Side-chain substitutions in a nanobody against PikA2

Target sequence: MLAHPDPTTIDADRPFKDLGIDSLTALELRNNLAQHTGLTLPITMVFDHPSPHALARYLIALVFNTEVPQ

Starting nanobody: QVQLVESGGGSVQAGGSLRLSCAASGTSFEIIVMGWFRQAPGKEREGVAALLLPDGTPYYADSVKGRFTVSLDNAKNTVYLQMNSLKPEDTALYYCAALWWDISGGRLRSVTFYWGQGTQVTVSA

The predicted pose of the binder on its target:
């Protein structure tokens, strides 16, 4: 795969709010993830971990039973 | 939409090796994490290994460190789990899982966690 510089398609560090996530969709995302993973997830999860990469690191920490970053 | 296709499970004797594969396919998605979970009879499902993308940082459960290796083949959108020095306690149903987001049109359309049907790994003494 050649390098494909398309910054709009690969920037997982952008905050969810800049990607169009509001309070309702953040709650729906948390509920869906809790249902599918079986994890106990805080209601504030998306606000506390506000980008795709931050959320992913948090979920990884929970899954591997490591200390959760704040 | 994204589809995950698992393969590679089976039965081996203790000390043996297996390689699991999980191919991801679909359009207009960015995978954030790909990884493996397992569930043994009577136990809770647990994480085994994961890759944080795109940088490929691997994470492992303590019980498999040094024995299992997670890796990615970017050309095939396929994640592998190489399992060496297998033990009877590794017997479980192994699930491929992914966290991804759909960003078509420059906006976040969804963030989804999905896992496959699982592939059985059985390790006999």
């Amino acid at each position: 795969m050649l390098a494909h510089p398309d910054p709009t398609t690969i920037d997982a560090d952008r905050p969810f709010k800049d990607l169009g996530i509001d309070s309702l969709t953040a709650l729906e995302l948390r509920n869906n993830l809790a249902q599918h993973t079986g994890l106990t997830l805080p209601i504030t999860m998306v606000f506390d971990h506000p980008s795709p990469h931050a959320l992913a690191r948090y979920l990884i920490a929970l899954v591997f039973n490591t200390e959760v970053p704040q | 939409q994204v589809q995950l296709v698992e393969s590679g499970g089976g039965s081996v004797q203790a000390g043996g090796s297996l390689r699991l594969s999980c191919a991801a396919s679909g359009t207009s998605f960015e995978i954030i994490v790909m990884g493996w979970f397992r569930q043994a009879p009577g136990k809770e499902r647990e994480g085994v290994a994961a890759l944080l993308l795109p940088d490929g940082t691997p994470y492992y459960a303590d019980s498999v460190k040094g024995r299992f290796t997670v890796s990615l083949d970017n050309a095939k959108n396929t994640v592998y789990l190489q399992m060496n020095s297998l033990k009877p306690e590794d017997t479980a149903l192994y699930y491929c899982a992914a966290l991804w987001w759909d960003i078509s049109g420059g906006r976040l359309r969804s963030v989804t966690f999905y896992w496959g049907q699982g592939t059985q790994v059985t390790v006999s003494a």

The target is narbonolide/10-deoxymethynolide synthase PikA2, modules 3 and 4, from Mycobacterium attenuatum, possibly just one domain of it. The site is mostly helical and rich in hydrophobic side chains. The nanobody's CDR2 and nearby framework cover target Ile60, Val63 and Phe64, while CDR3 reaches target Phe16, Leu19, Ile21 and Leu29. Numbering is sequential along each chain, with no antibody scheme applied.

All structures and binding effects here are computed, not measured. Each step modifies the running best, and its substitutions are carried forward only if they produce a new running best.

Step 1. With Ile103Leu in CDR3, predicted affinity holds steady. The isoleucine only grazes target Thr9 and Ile10, and the leucine finds no consistent partner, so little seems to be at stake in this exchange. The starting design remains the running best.

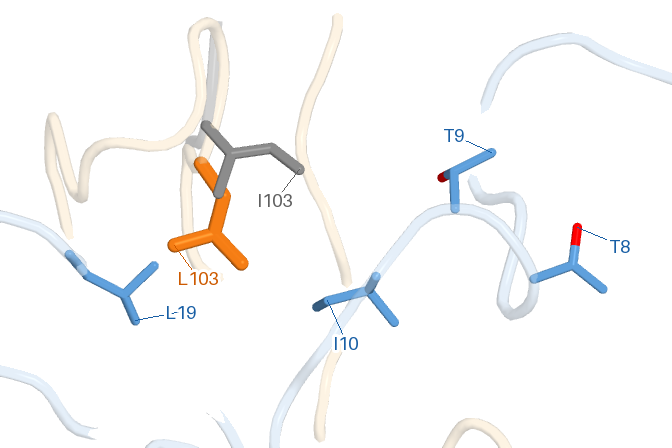
Ile103Leu near target Thr8, Thr9, Ile10 and Leu19, with the old side chain gray, the new one orange and the target blue. In every panel, a dashed line is a polar contact in that particular model; a bond that most other predictions lack is treated as absent in the text.

Step 2. Adding Pro54Ser to CDR2 should make binding no different. The proline has no regular contact, whereas the serine hydrogen-bonds to target His53. Binder Phe113 meanwhile loses target His36. That may offset the new bond, or an exposed hydrogen bond may simply gain little over one to water.

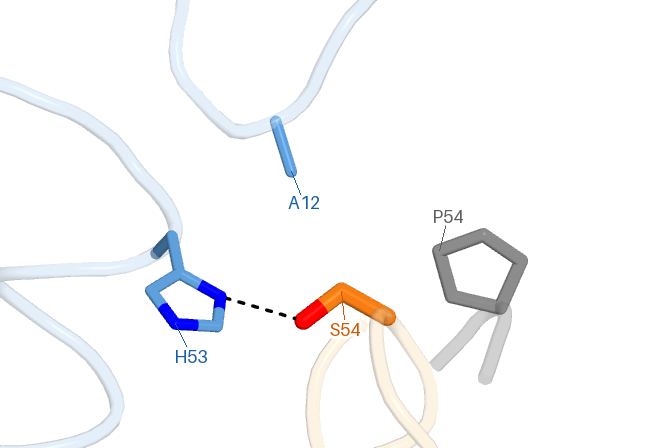
Pro54Ser with target Ala12 and His53.

Step 3. The variant with Glu30Leu and Ser110Glu is predicted to bind about as well as the running best. In CDR1, leucine rests on target Ile10 just as glutamate does, and CDR3 position 110 makes no lasting contact either way. A new hydrogen bond from binder Trp115 to the backbone of target His36 brings no evident net benefit.

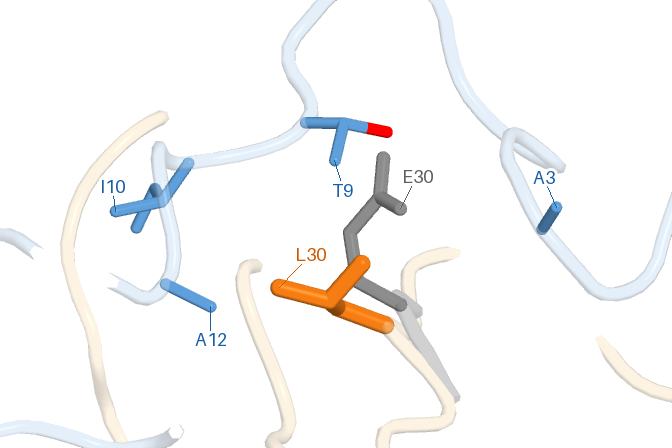
Glu30Leu with target Ala3, Thr9, Ile10 and Ala12.

Step 4. Trp101Val in CDR3 registers as a likely affinity gain. The tryptophan lies against target Ala12 and Pro52, while the valine only brushes Pro52, and the bond from binder Trp115 to target His36 appears again. Less contact at 101 is no explanation in itself, but the bulky ring may hinder the seating of the surrounding loop. This variant becomes the running best.

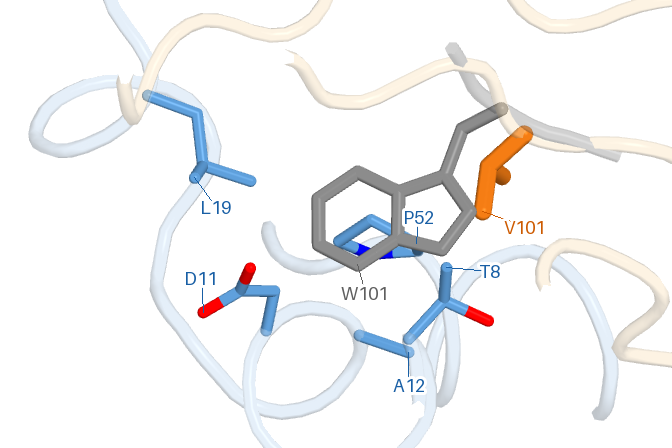
Trp101Val with target Thr8, Asp11, Ala12, Leu19 and Pro52.

Step 5. On making Leu108Val in CDR3, modelled binding deteriorates. The leucine sits against target Phe16, Leu19 and Ile21. The valine keeps the backbone hydrogen bond to Leu19 but trades Phe16 for Ile10. The pose shifts too, with binder Ile32 leaving target Ala56 and binder Ile103 leaving target Asp11 and Leu19, so the cost may lie in that wider rearrangement.

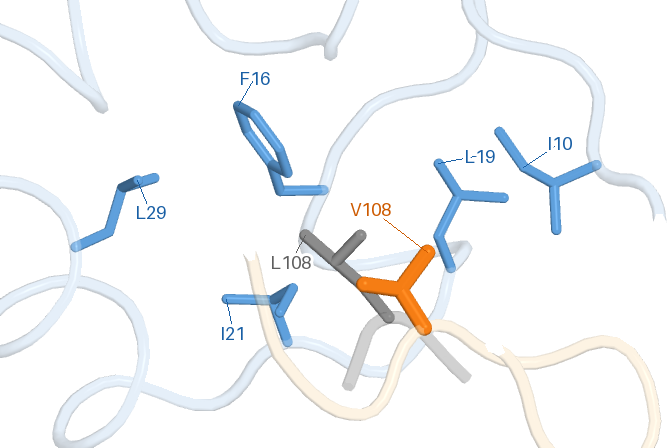
Leu108Val with target Ile10, Phe16, Leu19, Ile21 and Leu29.

Step 6. When Val111Ala is introduced in CDR3, predicted affinity falls. Valine nestles against target Leu29 and Leu33, whereas alanine barely reaches them or Asn32. A lone methyl group is probably too small to cover this hydrophobic stretch of helix.

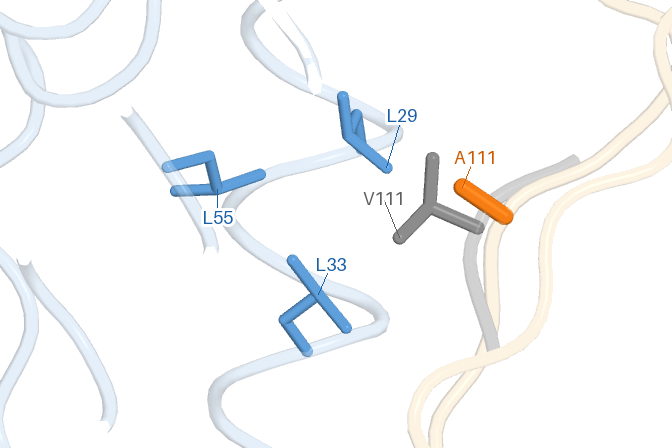
Val111Ala with target Leu29, Leu33 and Leu55.

Step 7. Combining Ile32Val in CDR1 with Leu52Val in CDR2 should make binding weaker. Position 32 keeps target Ala56 but loses Pro52, and position 52 goes from firm contact with target Arg57 and Ile60 to skimming them. Both side chains lose a carbon, which plausibly loosens the fit, though the cost cannot be divided between them.

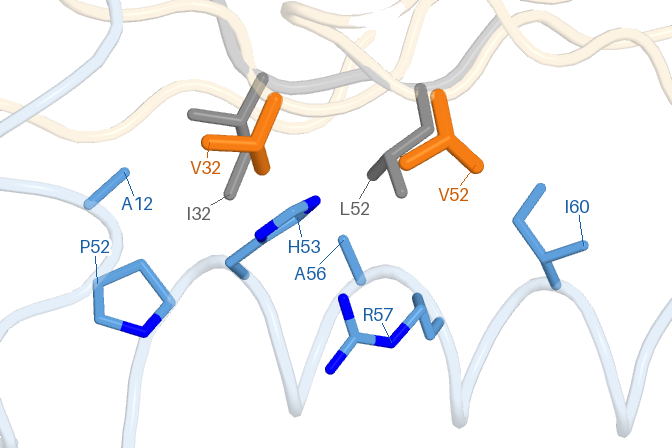
Ile32Val and Leu52Val with target Ala12, Pro52, His53, Ala56, Arg57 and Ile60.

Step 8. The variant with Pro54Lys and Ile103Phe is predicted to be a worse binder than the running best. Pro54 by now touches target Thr9; the lysine instead forms salt bridges with Asp11 and Asp13 and leans on His53. Phe103 keeps target Leu19 but swaps Asp11 for Ile10, and binder Ile32 comes off target Pro52 and Ala56. The lost packing may outweigh the charge pairing, and either substitution could be responsible.

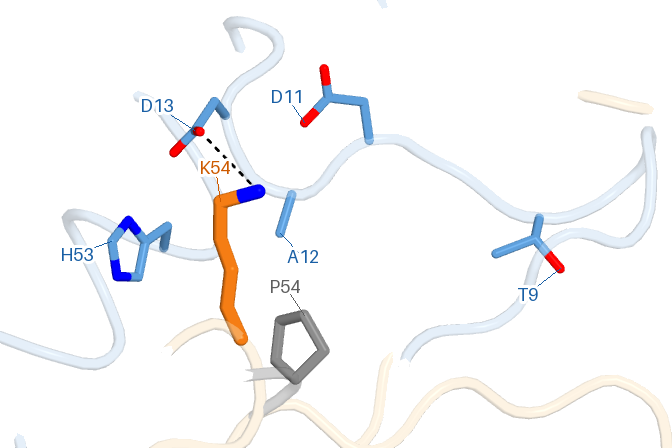
Pro54Lys with target Thr9, Asp11, Ala12, Asp13 and His53.

Step 9. Ile32Leu comes up as a probable gain in affinity. Both isomers contact target Pro52 and Ala56, so the contacts alone do not explain it. Leucine branches one carbon farther from the backbone and may fit this spot more comfortably. It joins Val101 in the running best.

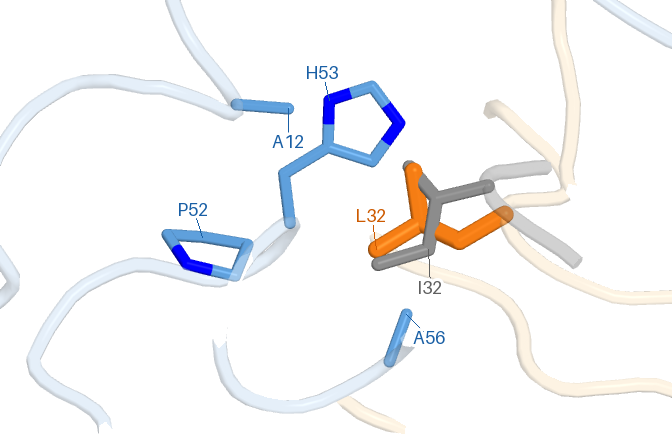
Ile32Leu with target Ala12, Pro52, His53 and Ala56.

Step 10. With Glu30Ile, computed binding stays level with the running best. Glutamate and isoleucine both lie against target Thr8, which suggests that replacing the charge with a hydrophobic group is not enough to matter here. Glu30 stays.

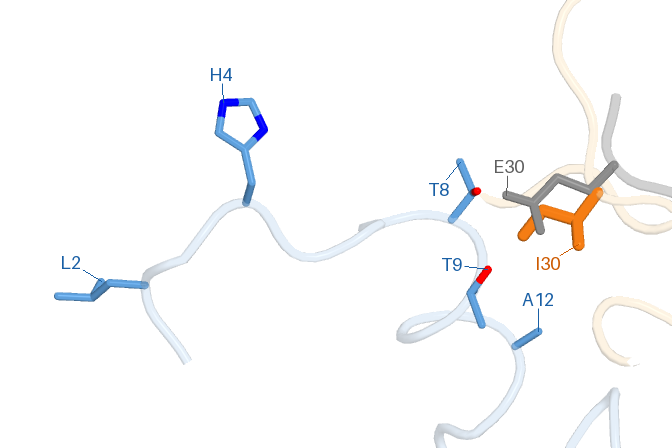
Glu30Ile with target Leu2, His4, Thr8, Thr9 and Ala12.

Step 11. Leu108Val is tried again, now alongside Leu32, and predicted affinity is about unchanged. Valine again keeps the backbone bond to target Leu19 and leaves Phe16, touching Ile10, Leu19 and Ile21. This time binder Val111 picks up target Phe16, which may compensate, although binder Ile103 and Trp115 lose contacts. Compared with step 5, the cost of this substitution appears to depend on the surrounding design. Leu108 stays.

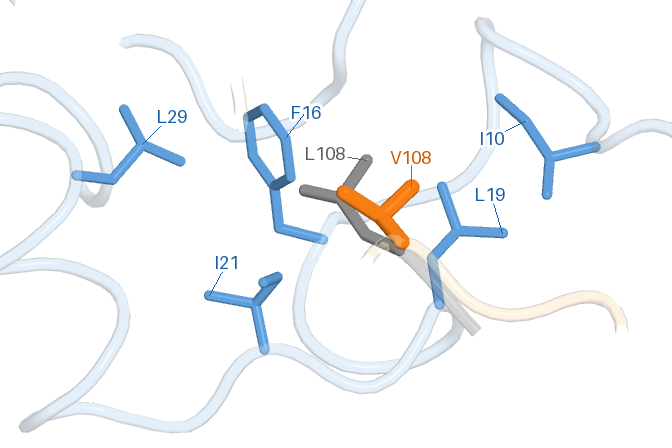
Leu108Val with target Ile10, Phe16, Leu19, Ile21 and Leu29.

Step 12. Adding Glu30Leu together with Gly105Leu in CDR3 should make binding tighter. Leu30 takes over the glutamate's contact with target Thr8, position 105 has no persistent partner before or after, and binder Tyr59 gains target Val68. Replacing glycine could restrict the loop's flexibility, but the contacts offer no clear cause and neither substitution is tested alone. Both enter the running best.

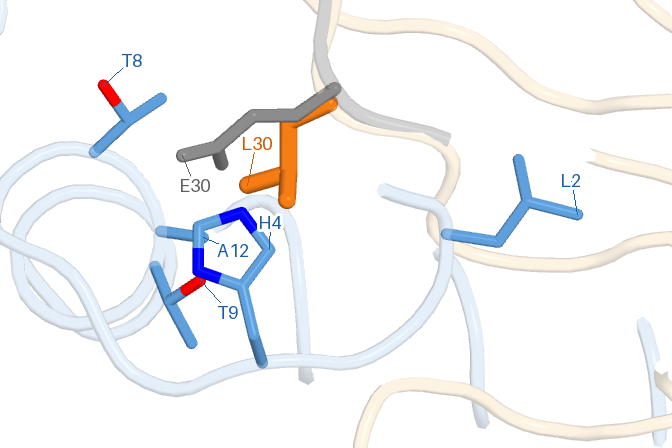
Glu30Leu with target Leu2, His4, Thr8, Thr9 and Ala12.

Step 13. The Ile103Val variant is expected to bind less well than the running best. Ile103, marginal at the start, now lies against target Asp11, Ala12 and Leu19, while valine moves to Thr8 and Ile10. Binder Leu30, Val111 and Trp115 also lose contacts. In this background, the longer side chain may help hold CDR3 in place.

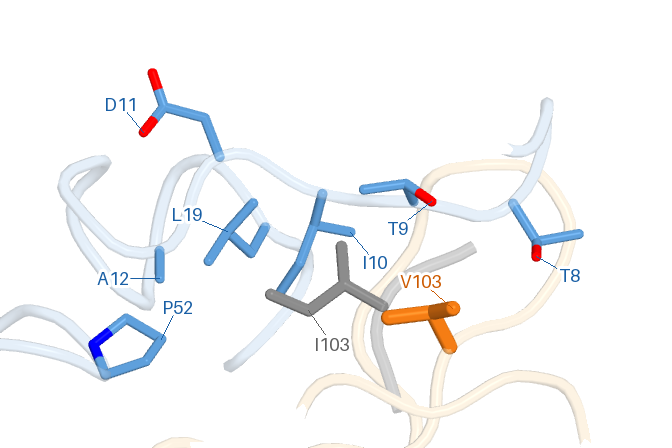
Ile103Val with target Thr8, Thr9, Ile10, Asp11, Ala12, Leu19 and Pro52.

Step 14. Leu108Ile looks neutral for predicted affinity. Isoleucine preserves the contacts with target Phe16 and Ile21 and the backbone bond to Leu19, and also packs against Leu19. Some contacts shift elsewhere, but this patch seems to accept either isomer. The running best keeps leucine.

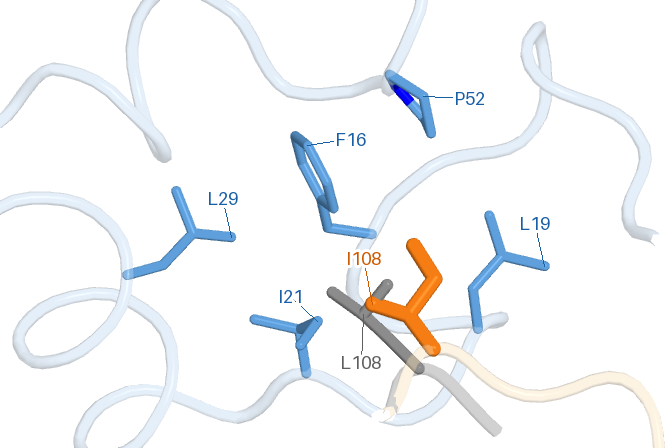
Leu108Ile with target Phe16, Leu19, Ile21, Leu29 and Pro52.

Step 15. With Leu30Phe, modelled binding weakens. The ring sits on target Thr9 instead of Thr8, and binder Ile103 loses target Ala12. A new backbone hydrogen bond between binder Leu53 and target His53 does not make up the difference. An aromatic ring may be too bulky where glutamate, leucine and isoleucine are all tolerated.

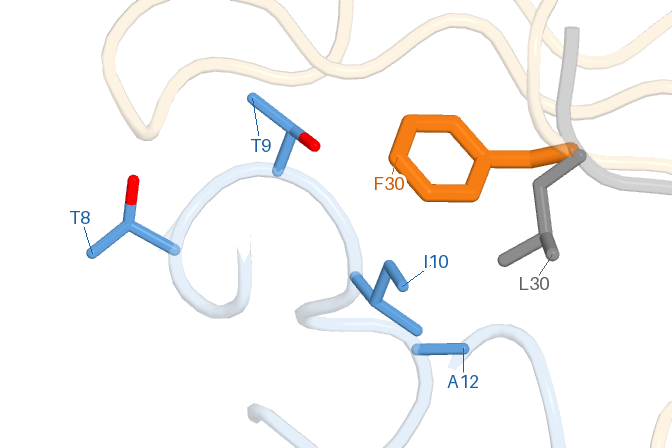
Leu30Phe with target Thr8, Thr9, Ile10 and Ala12.

Step 16. When Tyr59Arg is made in CDR2, predicted affinity drops. Tyrosine spans target Ile60, Phe64, Thr66 and Val68, while arginine retains only Ile60 and Phe64. A flat aromatic ring probably covers this largely nonpolar surface better than a flexible, charged chain.

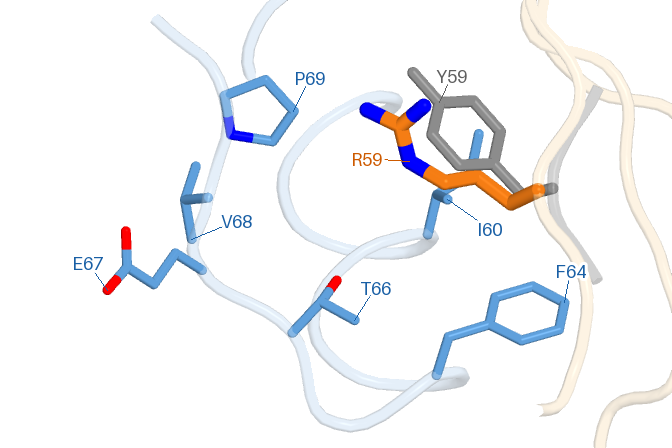
Tyr59Arg with target Ile60, Phe64, Thr66, Glu67, Val68 and Pro69.

Step 17. Adding Leu30Ile and Leu99Asp should make binding far weaker. Position 30 moves from target Thr8 to Ile10. In CDR3, Leu99 packs against target Ala56 and Leu59, but aspartate scarcely touches Leu33 and Leu59, and binder Tyr59 loses target Val68. Since Ile30 is tolerated in step 10, the likelier cause is a charge placed against a hydrophobic surface, though Asp99 is not tested alone.

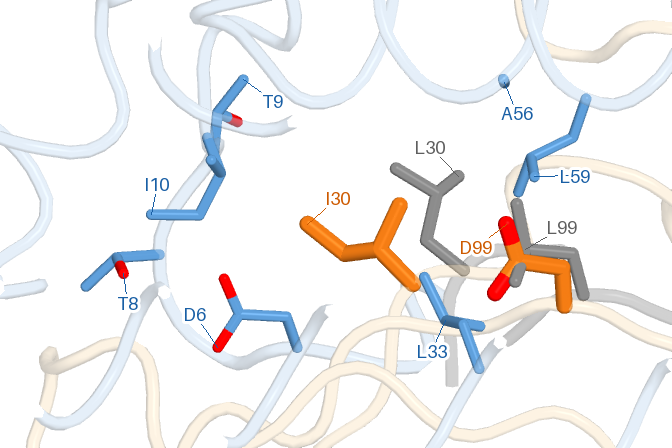
Leu30Ile and Leu99Asp with target Asp6, Thr8, Thr9, Ile10, Leu33, Ala56 and Leu59.

The best design overall is the one from step 12, carrying Glu30Leu, Ile32Leu, Trp101Val and Gly105Leu. It is predicted to bind far better than the start, with moderate confidence in the modelled interface.

Final nanobody: QVQLVESGGGSVQAGGSLRLSCAASGTSFLILVMGWFRQAPGKEREGVAALLLPDGTPYYADSVKGRFTVSLDNAKNTVYLQMNSLKPEDTALYYCAALWVDISLGRLRSVTFYWGQGTQVTVSA

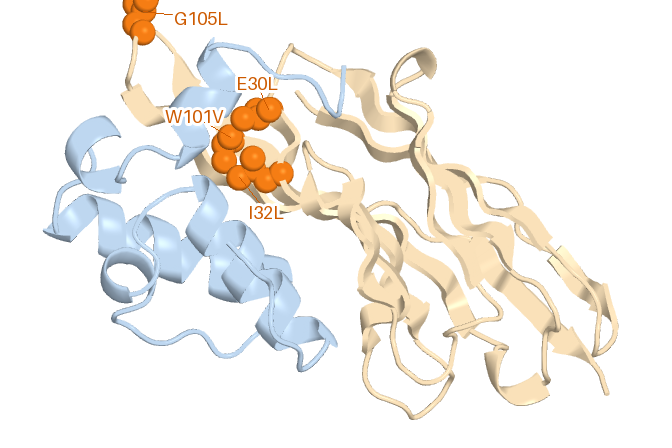
The whole final complex, with the target pale blue, the binder pale orange and the side chains that differ from the start shown as orange spheres.

For this target, the predictions favor well-fitted hydrophobic side chains. Along the helix from target Pro52 to Phe64, they favor leucine at binder 32, probably leucine at 52 and 99, and tyrosine at 59. In CDR3, they favor valine over tryptophan at 101, isoleucine at 103, and valine over alanine at 111, facing target Leu29 and Leu33. Position 108 takes leucine or isoleucine against target Phe16 and Ile21, and every variant there keeps the backbone bond to Leu19. Leucines at 30 and 105 are supported only as a pair. Binder Val33, Phe37, Ala50 and Phe113, and the framework contacts with the target's N-terminus, also contribute to the modelled interface but are untested.

The predictions argue against shortening the packed aliphatic side chains, placing phenylalanine at 30, or introducing charge at 59 and probably 99. Neither variant with new polar contacts at 54 improves predicted binding, so preserving the hydrophobic fit looks like the better priority.